# Designing a minibinder for a HIT domain protein

Our target is a HIT domain-containing protein from Pseudomonadota.

Target sequence: MHKPFELDRQLLADTLPVGDLPMCRVLLMNDSRYPWLVLVPRRSGLVELDALDRHDRIAVMDDVHCATGALRRACSIDKINLGALGNVVRQLHLHVIGRTHADRAWPAPVWGNGSAIAYPQDAASTRVSTLAGYLAVTRDFRVTEGD

Starting binder: MTEEEKKILKEVKDAVKSKKGARKMLEYLKKKLEESDDPELSDFLPQAYIFLIKVLRKMEAAE

Backbone model:
């Protein structure tokens, strides 16, 4: 029996919705210290990347490519960090993080370096809309419905 | 707000009065986004684009 895709509760709590690329749900990490997208492949029960077949792995990496482009157009970026950890949240999710030489954690990874600083409400809306626009112009993208 | 941003905003406001106007403005904004790397428009253009997508989809769903 097929189970519908459902976003992990912790991922939902820690992020702001952006929309859907062809394979992945796109989320903005609610941490204003870094421009940080989280891509969640929409496959029920998926924990590890190697559980996907080749076609789906390519689709995930195409979405990562699109997310990287949106970040570079929206923000000043010196380096992209790409990672999939999953030690706390088991649902497979890929981090696409824009880094600058001046950011708080440089040159260390962003994990374990201080506490997240939530976006102010207006800044969150601005960044989500900007990223959604750049994603929408480059690929089939479904914006998160809002009123 | 720059004069170019004000002009585009006015055109978007007029475009959302019909599906045809909205589609035409979407094509214009898409072309401008594909051609432009202007940092002064780096937030304005994508935001205008996504707003118009949302409006057009609401207009189409109402049919």
């Amino acid at each position: 029996m097929h189970k519908p895709f459902e976003l992990d509760r912790q991922l939902l709590a820690d992020t702001l919705p952006v929309g859907d690329l062809p394979m992945c749900r796109v989320l903005l990490m609610n941490d204003s210290r870094y421009p940080w997208l989280v891509l969640v492949p929409r496959r029920s029960g998926l924990v590890e990347l190697d559980a996907l077949d080749r076609h789906d792995r390519i689709a995930v990496m195409d979405d990562v490519h699109c997310a990287t482009g949106a970040l570079r157009r929206a923000c000043s970026i010196d380096k992209i960090n790409l990672g999939a950890l999953g030690n706390v949240v088991r649902q497979l999710h890929l981090h696409v993080i824009g880094r600058t030489h001046a950011d708080r954690a440089w040159p260390a990874p962003v994990w374990g370096n201080g506490s997240a600083i939530a976006y102010p409400q207006d800044a969150a809306s601005t960044r989500v809309s900007t990223l959604a626009g750049y994603l929408a112009v480059t690929r089939d993208f479904r914006v998160t419905e809002g009123d | 707000m720059t004069e170019e941003e004000k002009k585009i905003l006015k055109e978007v406001k007029d475009a959302v009065k019909s599906k045809k106007g909205a589609r035409k403005m979407l094509e214009y904004l898409k072309k401008k986004l594909e051609e432009s790397d202007d940092p002064e428009l780096s937030d304005f253009l994508p935001q205008a684009y996504i707003f118009l997508i949302k409006v057009l989809r609401k207009m189409e769903a109402a049919e």

Every structure and effect on binding here is a model's prediction, presumably a sensible guess, but never a measurement.

## Across the binder's second and third helices

We begin with two substitutions in the binder, L to Q at position 33 and K to M at position 54. L33 rests against the target's Y134 and V137 and hydrogen-bonds through its backbone to target R73, while K54 lies against target V143.

The pair ranks lower than the start. The binder sits differently, with Q33 touching target V137 and bonding to its backbone, and M54 against target S129. Losing a hydrophobic contact may explain the shift, though either change could be responsible.

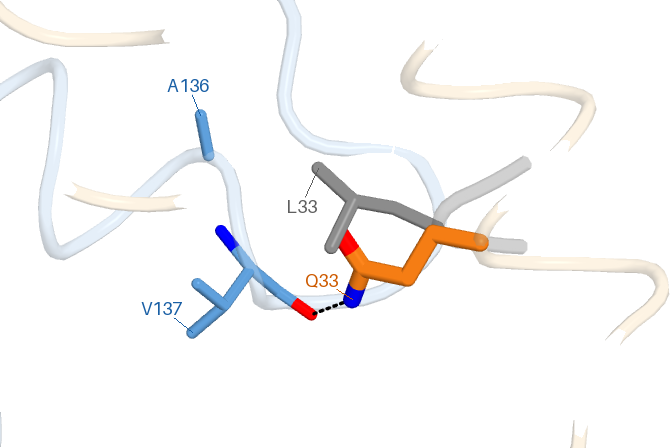
L to Q at position 33 near target A136 and V137, with the old binder overlaid on the new pose, the old side chain gray, the new orange and the target blue. Dashes in these pictures mark polar contacts in a single prediction; the text counts only contacts that most of the models share.

Next come S to D at position 42 and I to Y at position 50. The backbone of S42 bonds to target Y134, and I50 touches target S129, A132 and V143.

By the model, this variant is less likely to bind. Both positions keep their partners, and binder R57 settles against target V143, so the contacts don't explain the drop.

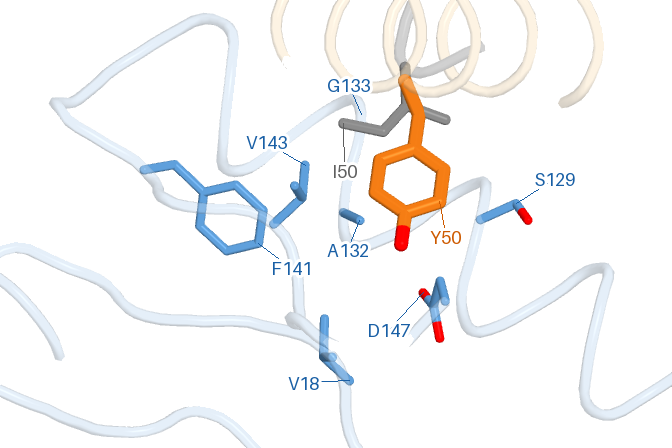
I to Y at position 50, with target residues including S129, A132 and V143.

Now take E to K at position 35 and R to Q at position 57. E35 has no lasting contact with the target, and R57 only grazes target R142 and V143.

This ranks higher and becomes our working design. K35 stays off the interface, but Q57 lies along target R142 and hydrogen-bonds to the backbone of V143, while binder I50 gains target F141. The glutamine's amide plausibly secures this target loop, although we can't separate the two substitutions.

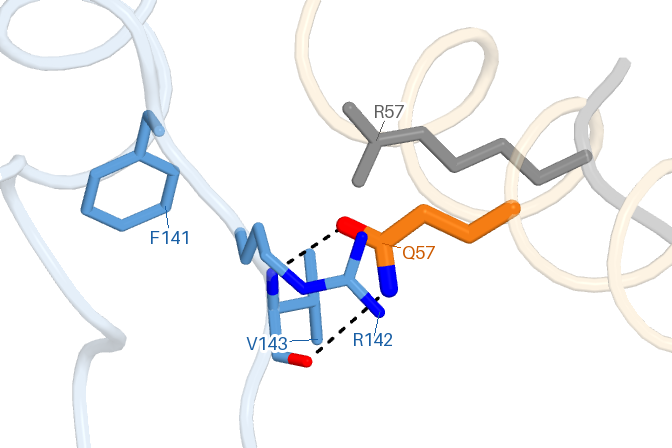
R to Q at position 57 beside target F141, R142 and V143.

## Around the target's V137

On that background we try E to K at position 34 and K to L at position 58. E34 brushes target V137, and K58 has no regular partner.

The combination is predicted to be harmful. K34 now leans on target V137, binder Y49 gains target G133, and L58 remains unengaged. The contacts offer no clear reason; an exposed leucine may carry a cost.

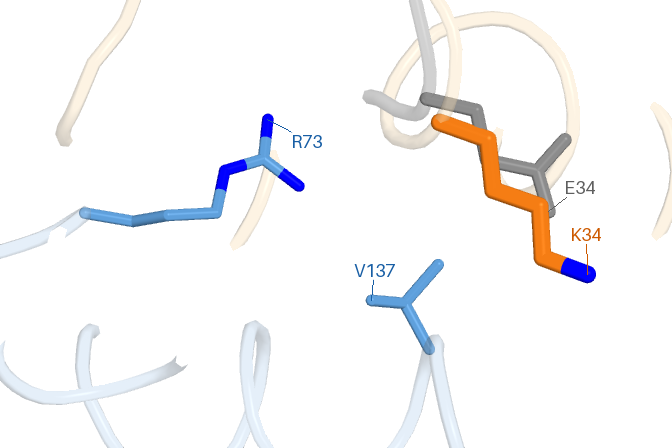
E to K at position 34, with target R73 and V137.

Round five makes S to R at position 36 and Y to M at position 49. S36, in a loop, bonds through its backbone to target R73, and Y49 covers target A136 and V137.

The design ranks lower. R36 hardly reaches target R73, and M49 meets target G133 and V137. New contacts appear, including a salt bridge from binder E60 to target R142, but binder Q47 loses target S129 and T130, and binder I50 also leaves S129. Gains at the edge apparently don't repay losses in the middle.

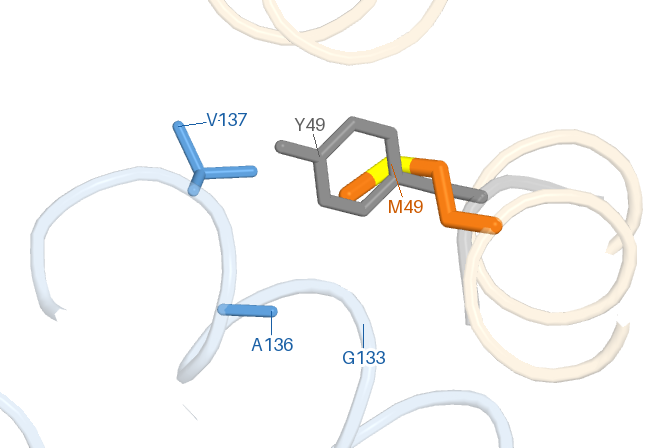
Y to M at position 49, with target G133, A136 and V137.

What about L to F at position 33 alone? Remember that the leucine touches target Y134 and V137, with a backbone bond to R73.

The model finds this far less likely to bind. F33 lies against target R73 and V137, but the backbone bonds from binder positions 33 and 36 to R73 disappear. Binder D43 switches its bond from target T130 to Y134, and binder P46 loses T130. The rigid ring is probably too bulky here.

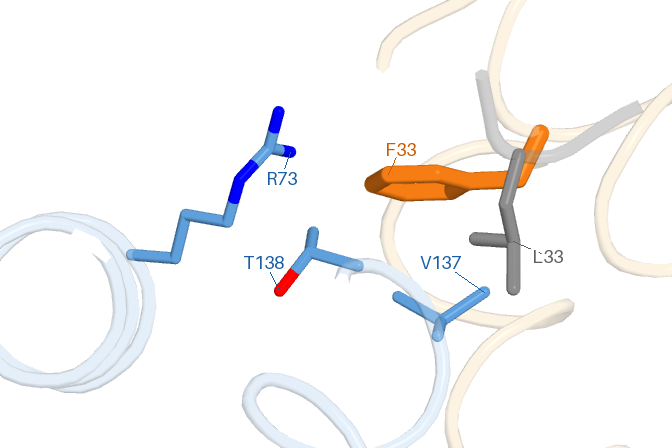
L to F at position 33 near target R73, V137 and T138, with the old binder overlaid on the new pose.

## Facing the target helix from S129 to V137

We move to P to K at position 46, with Q to N at position 57. P46 nestles against target T130, G133 and Y134, and Q57 holds the target loop at R142 and V143.

This ranks far lower, and the model can't place the binder with confidence. Because target G133 has no side chain, the helices can approach closely, perhaps leaving no room for lysine. The shorter asparagine may also contribute.

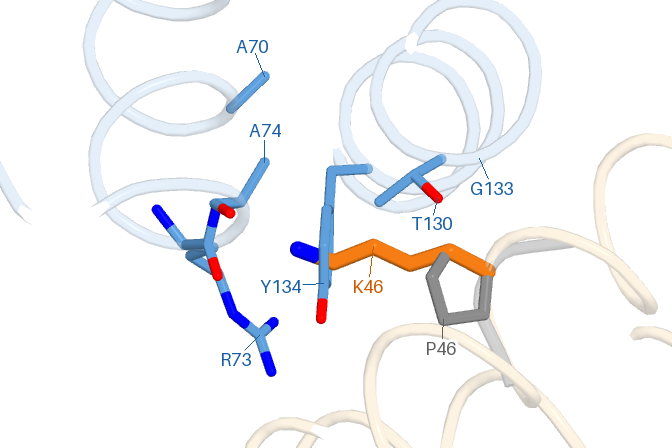
P to K at position 46, overlaid on the earlier pose, with target residues including T130, G133 and Y134.

Round eight is Y to Q at position 49, replacing the ring that covers target A136 and V137.

It is predicted to be very harmful, and no reliable arrangement emerges. With just one substitution, we can assign the effect to this position. Those small hydrophobic target residues likely need a broad nonpolar face, which glutamine lacks.

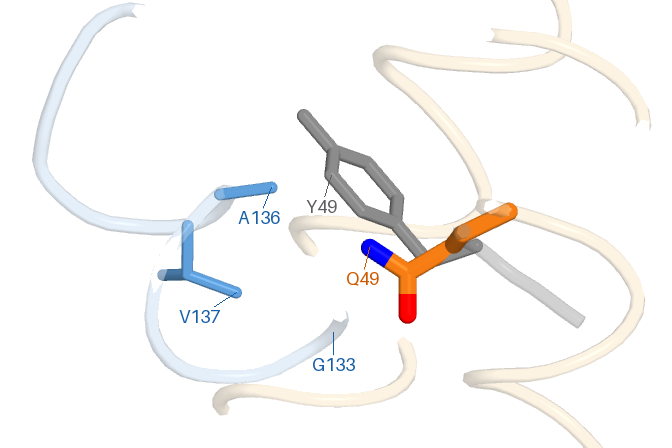
Y to Q at position 49, with target G133, A136 and V137.

Now consider S to M at position 42 and Q to D at position 47. S42 has its backbone bond to target Y134, while Q47 touches target S129 and hydrogen-bonds to T130.

Binding becomes much less likely, by the model, and the binder's placement is uncertain. Aspartate may be too short to reach target T130, but we can't clear the methionine either.

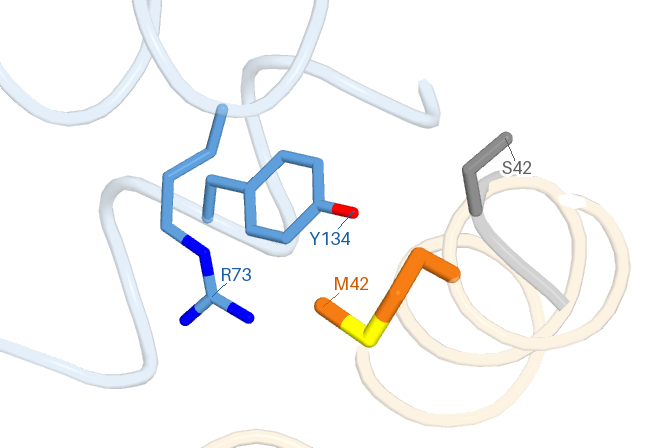
S to M at position 42, overlaid on the earlier pose, with target R73 and Y134.

Then we have P to Q at position 46 and I to R at position 53. P46 sits by target T130, G133 and Y134, and I53 skims target F141 and V143.

The variant falls far down the ranking, with no trustworthy complex to inspect. Crowding at position 46 is again plausible, as is a penalty for putting arginine beside hydrophobic residues.

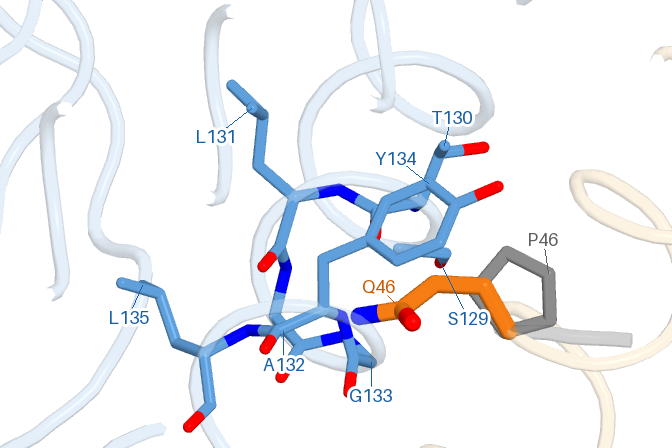
P to Q at position 46, overlaid on the earlier pose, with target S129 through L135.

## The target loop and the polar contacts

Round eleven combines E to L at position 34 with Q to R at position 57. E34 only brushes target V137, whereas Q57 lies along target R142 and bonds to the backbone of V143.

This ranks below the working design. L34 makes fuller contact with target V137, but R57 merely skirts target R142, V143 and E145. The lost hydrogen bond is a likely cause, consistent with round three.

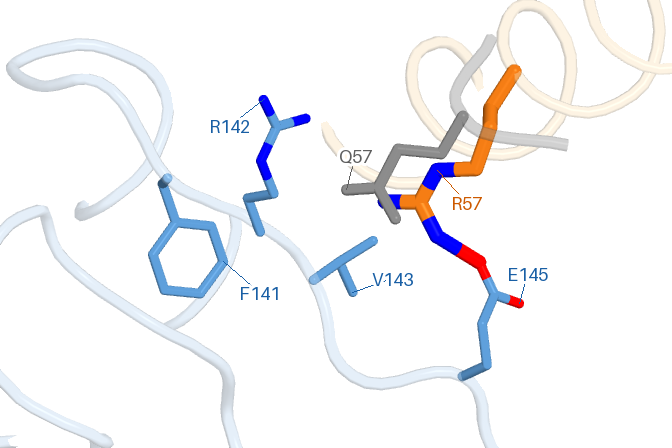
Q to R at position 57, with target F141, R142, V143 and E145.

Next are D to A at position 43 and Q to E at position 47. Both original residues hydrogen-bond to target T130, and Q47 also touches target S129.

The predicted harm is large, and the model settles on no dependable placement. Alanine's side chain can't hydrogen-bond, and glutamate lacks glutamine's donor, so both links to target T130 may be disturbed.

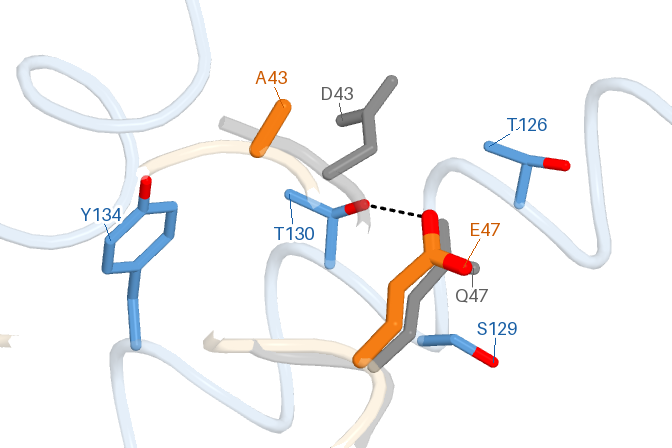
Q to E at position 47 and D to A at position 43, with target T126, S129, T130 and Y134.

Suppose we make K to E at position 30 and Q to E at position 57. K30 rests on target V137, and Q57 engages target R142 and V143.

The result ranks much lower. E30 still touches target V137, but E57 lets go of the loop, and binder I50 loses target S129. You might expect a salt bridge to target R142, yet no steady one forms. Glutamine's ability to donate a hydrogen bond may matter more than charge, though position 30 could share the blame.

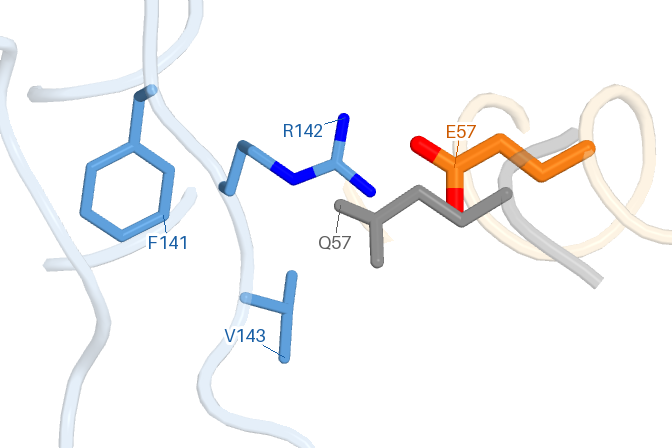
Q to E at position 57 beside target F141, R142 and V143.

## The hydrophobic contacts

Here is L to M at position 33, again replacing the leucine that meets target R73, Y134 and V137.

The substitution is predicted to be helpful, and we carry it forward. M33 keeps the same contacts, while binder S36 loses its bond to target R73, so contacts alone don't explain the gain. Methionine may fit because it is nonpolar, unlike glutamine, and flexible, unlike phenylalanine.

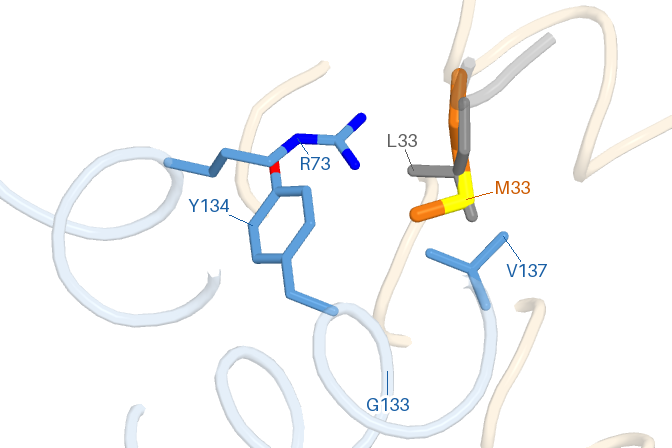
L to M at position 33, with target R73, G133, Y134 and V137.

We follow with Y to V at position 49, where tyrosine covers target A136 and V137.

By the model, the valine version is less likely to bind. V49 scarcely reaches target G133 and A136. Binder K30, E34 and I50 pick up contacts nearby, but I50 loses target S129 and binder Q47 loses its bond to target T130. Hydrophobicity seems insufficient without the ring's reach.

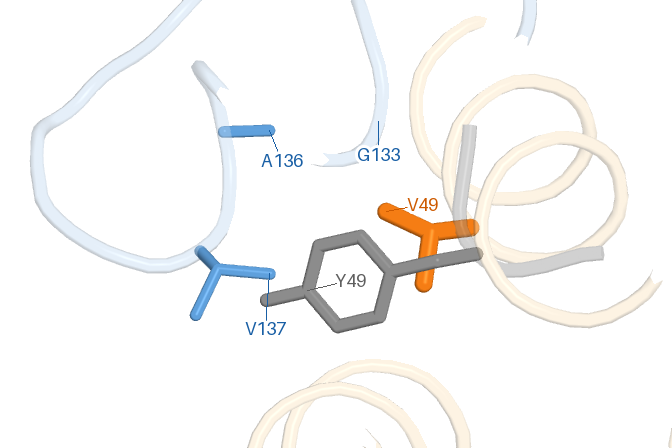
Y to V at position 49, with target G133, A136 and V137.

Round sixteen pairs K to F at position 30 with I to R at position 50. K30 touches target V137, and I50 sits among target S129, A132, F141 and V143.

This ranks far lower. The binder relocates, with F30 against target Y119, A123 and R127, and R50 without a stable partner. The largely nonpolar patch may reject arginine's charge, or phenylalanine may favor the other site.

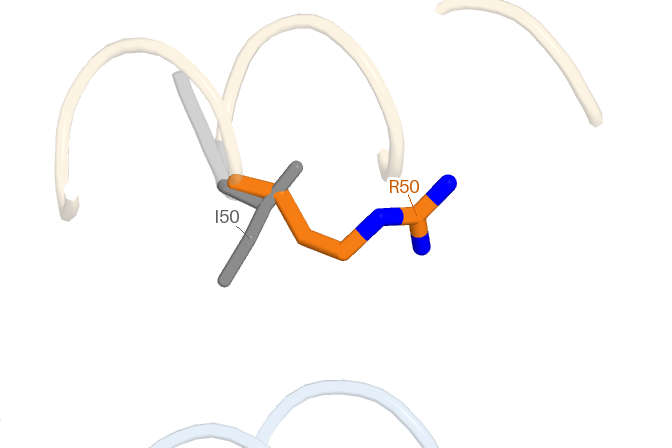
I to R at position 50, with the old binder overlaid on the new pose and no target residue near enough to draw.

## Beside the target's G133 and Y134

Now we make E to M at position 11 and P to A at position 46. E11, in the binder's first helix, has no consistent target contact; P46 meets target T130, G133 and Y134.

The model rates this more likely to bind, so it becomes the working design. M11 stays unengaged and A46 keeps the proline's partners. Binder D43 now touches target T130 and hydrogen-bonds to Y134 instead. Alanine plausibly preserves the close fit while suiting a helix better, though M11 might contribute.

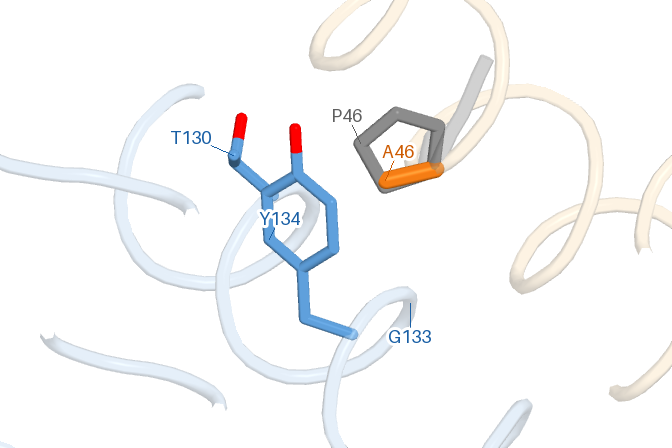
P to A at position 46, with target T130, G133 and Y134.

From there, take A to L at position 46 and Q to R at position 57. A46 faces target T130, G133 and Y134, and Q57 holds target R142 and V143.

Together they are predicted to be very harmful, leaving the binder without a convincing position. Leucine probably crowds the target helix, as we suspect for lysine and glutamine, and arginine likely gives up the loop's hydrogen bond.

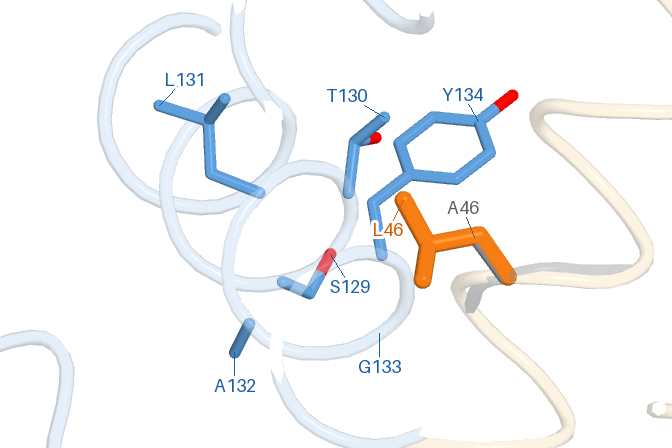
A to L at position 46, overlaid on the earlier pose, with target S129 through Y134.

Round nineteen brings S to N at position 42 and I to Y at position 50. S42 now bonds to target Y134 through both backbone and side chain, and I50 touches target S129, A132, F141 and V143.

This ranks higher, and we keep both. N42 retains the backbone bond and rests against target Y134, Y50 keeps the isoleucine's partners, and binder M33 loses its bond to target R73. Recall that the same tyrosine, paired with D42, ranks lower in round two. Neutral asparagine may suit this spot better than aspartate, but the intervening substitutions could also matter.

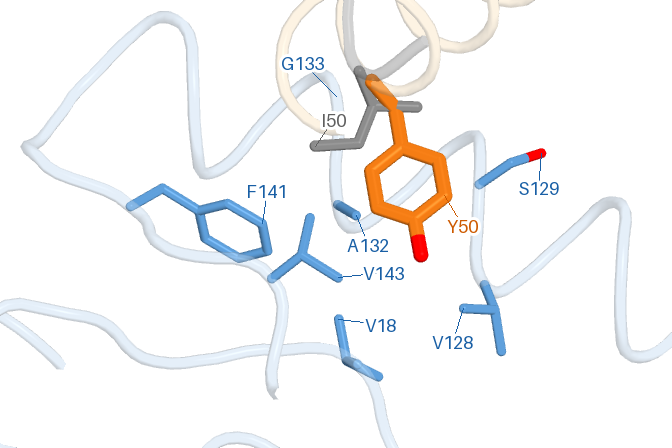
I to Y at position 50, with target residues including S129, A132, F141 and V143.

## The whole interface

That working design is our best overall. It ranks far above the start, and its predicted interface is confident.

Final binder: MTEEEKKILKMVKDAVKSKKGARKMLEYLKKKMEKSDDPELNDFLAQAYYFLIKVLQKMEAAE

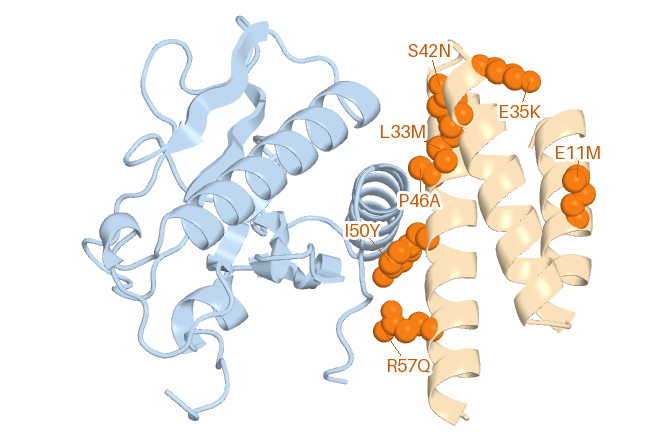
The final complex, with the target pale blue, the binder pale orange and side chains that differ from the start as orange spheres.

So what does this target want? The predictions favor a binder helix with a small residue, here alanine, at position 46 against target G133 and Y134. Around it they favor nonpolar surfaces: flexible methionine at 33 against target V137, tyrosine at 49 over target A136 and V137, and tyrosine or isoleucine at 50 by target A132, F141 and V143. The favored polar contacts run from binder N42 and D43 to target Y134, from binder Q47 to target T130, and from binder Q57 to the backbone of target V143.

The clearest predicted things to avoid, each tested alone, are phenylalanine at 33 and glutamine or valine at 49. Paired substitutions also argue, less directly, against long side chains at 46, arginine at 50, acids at 47, and giving up the glutamine at 57.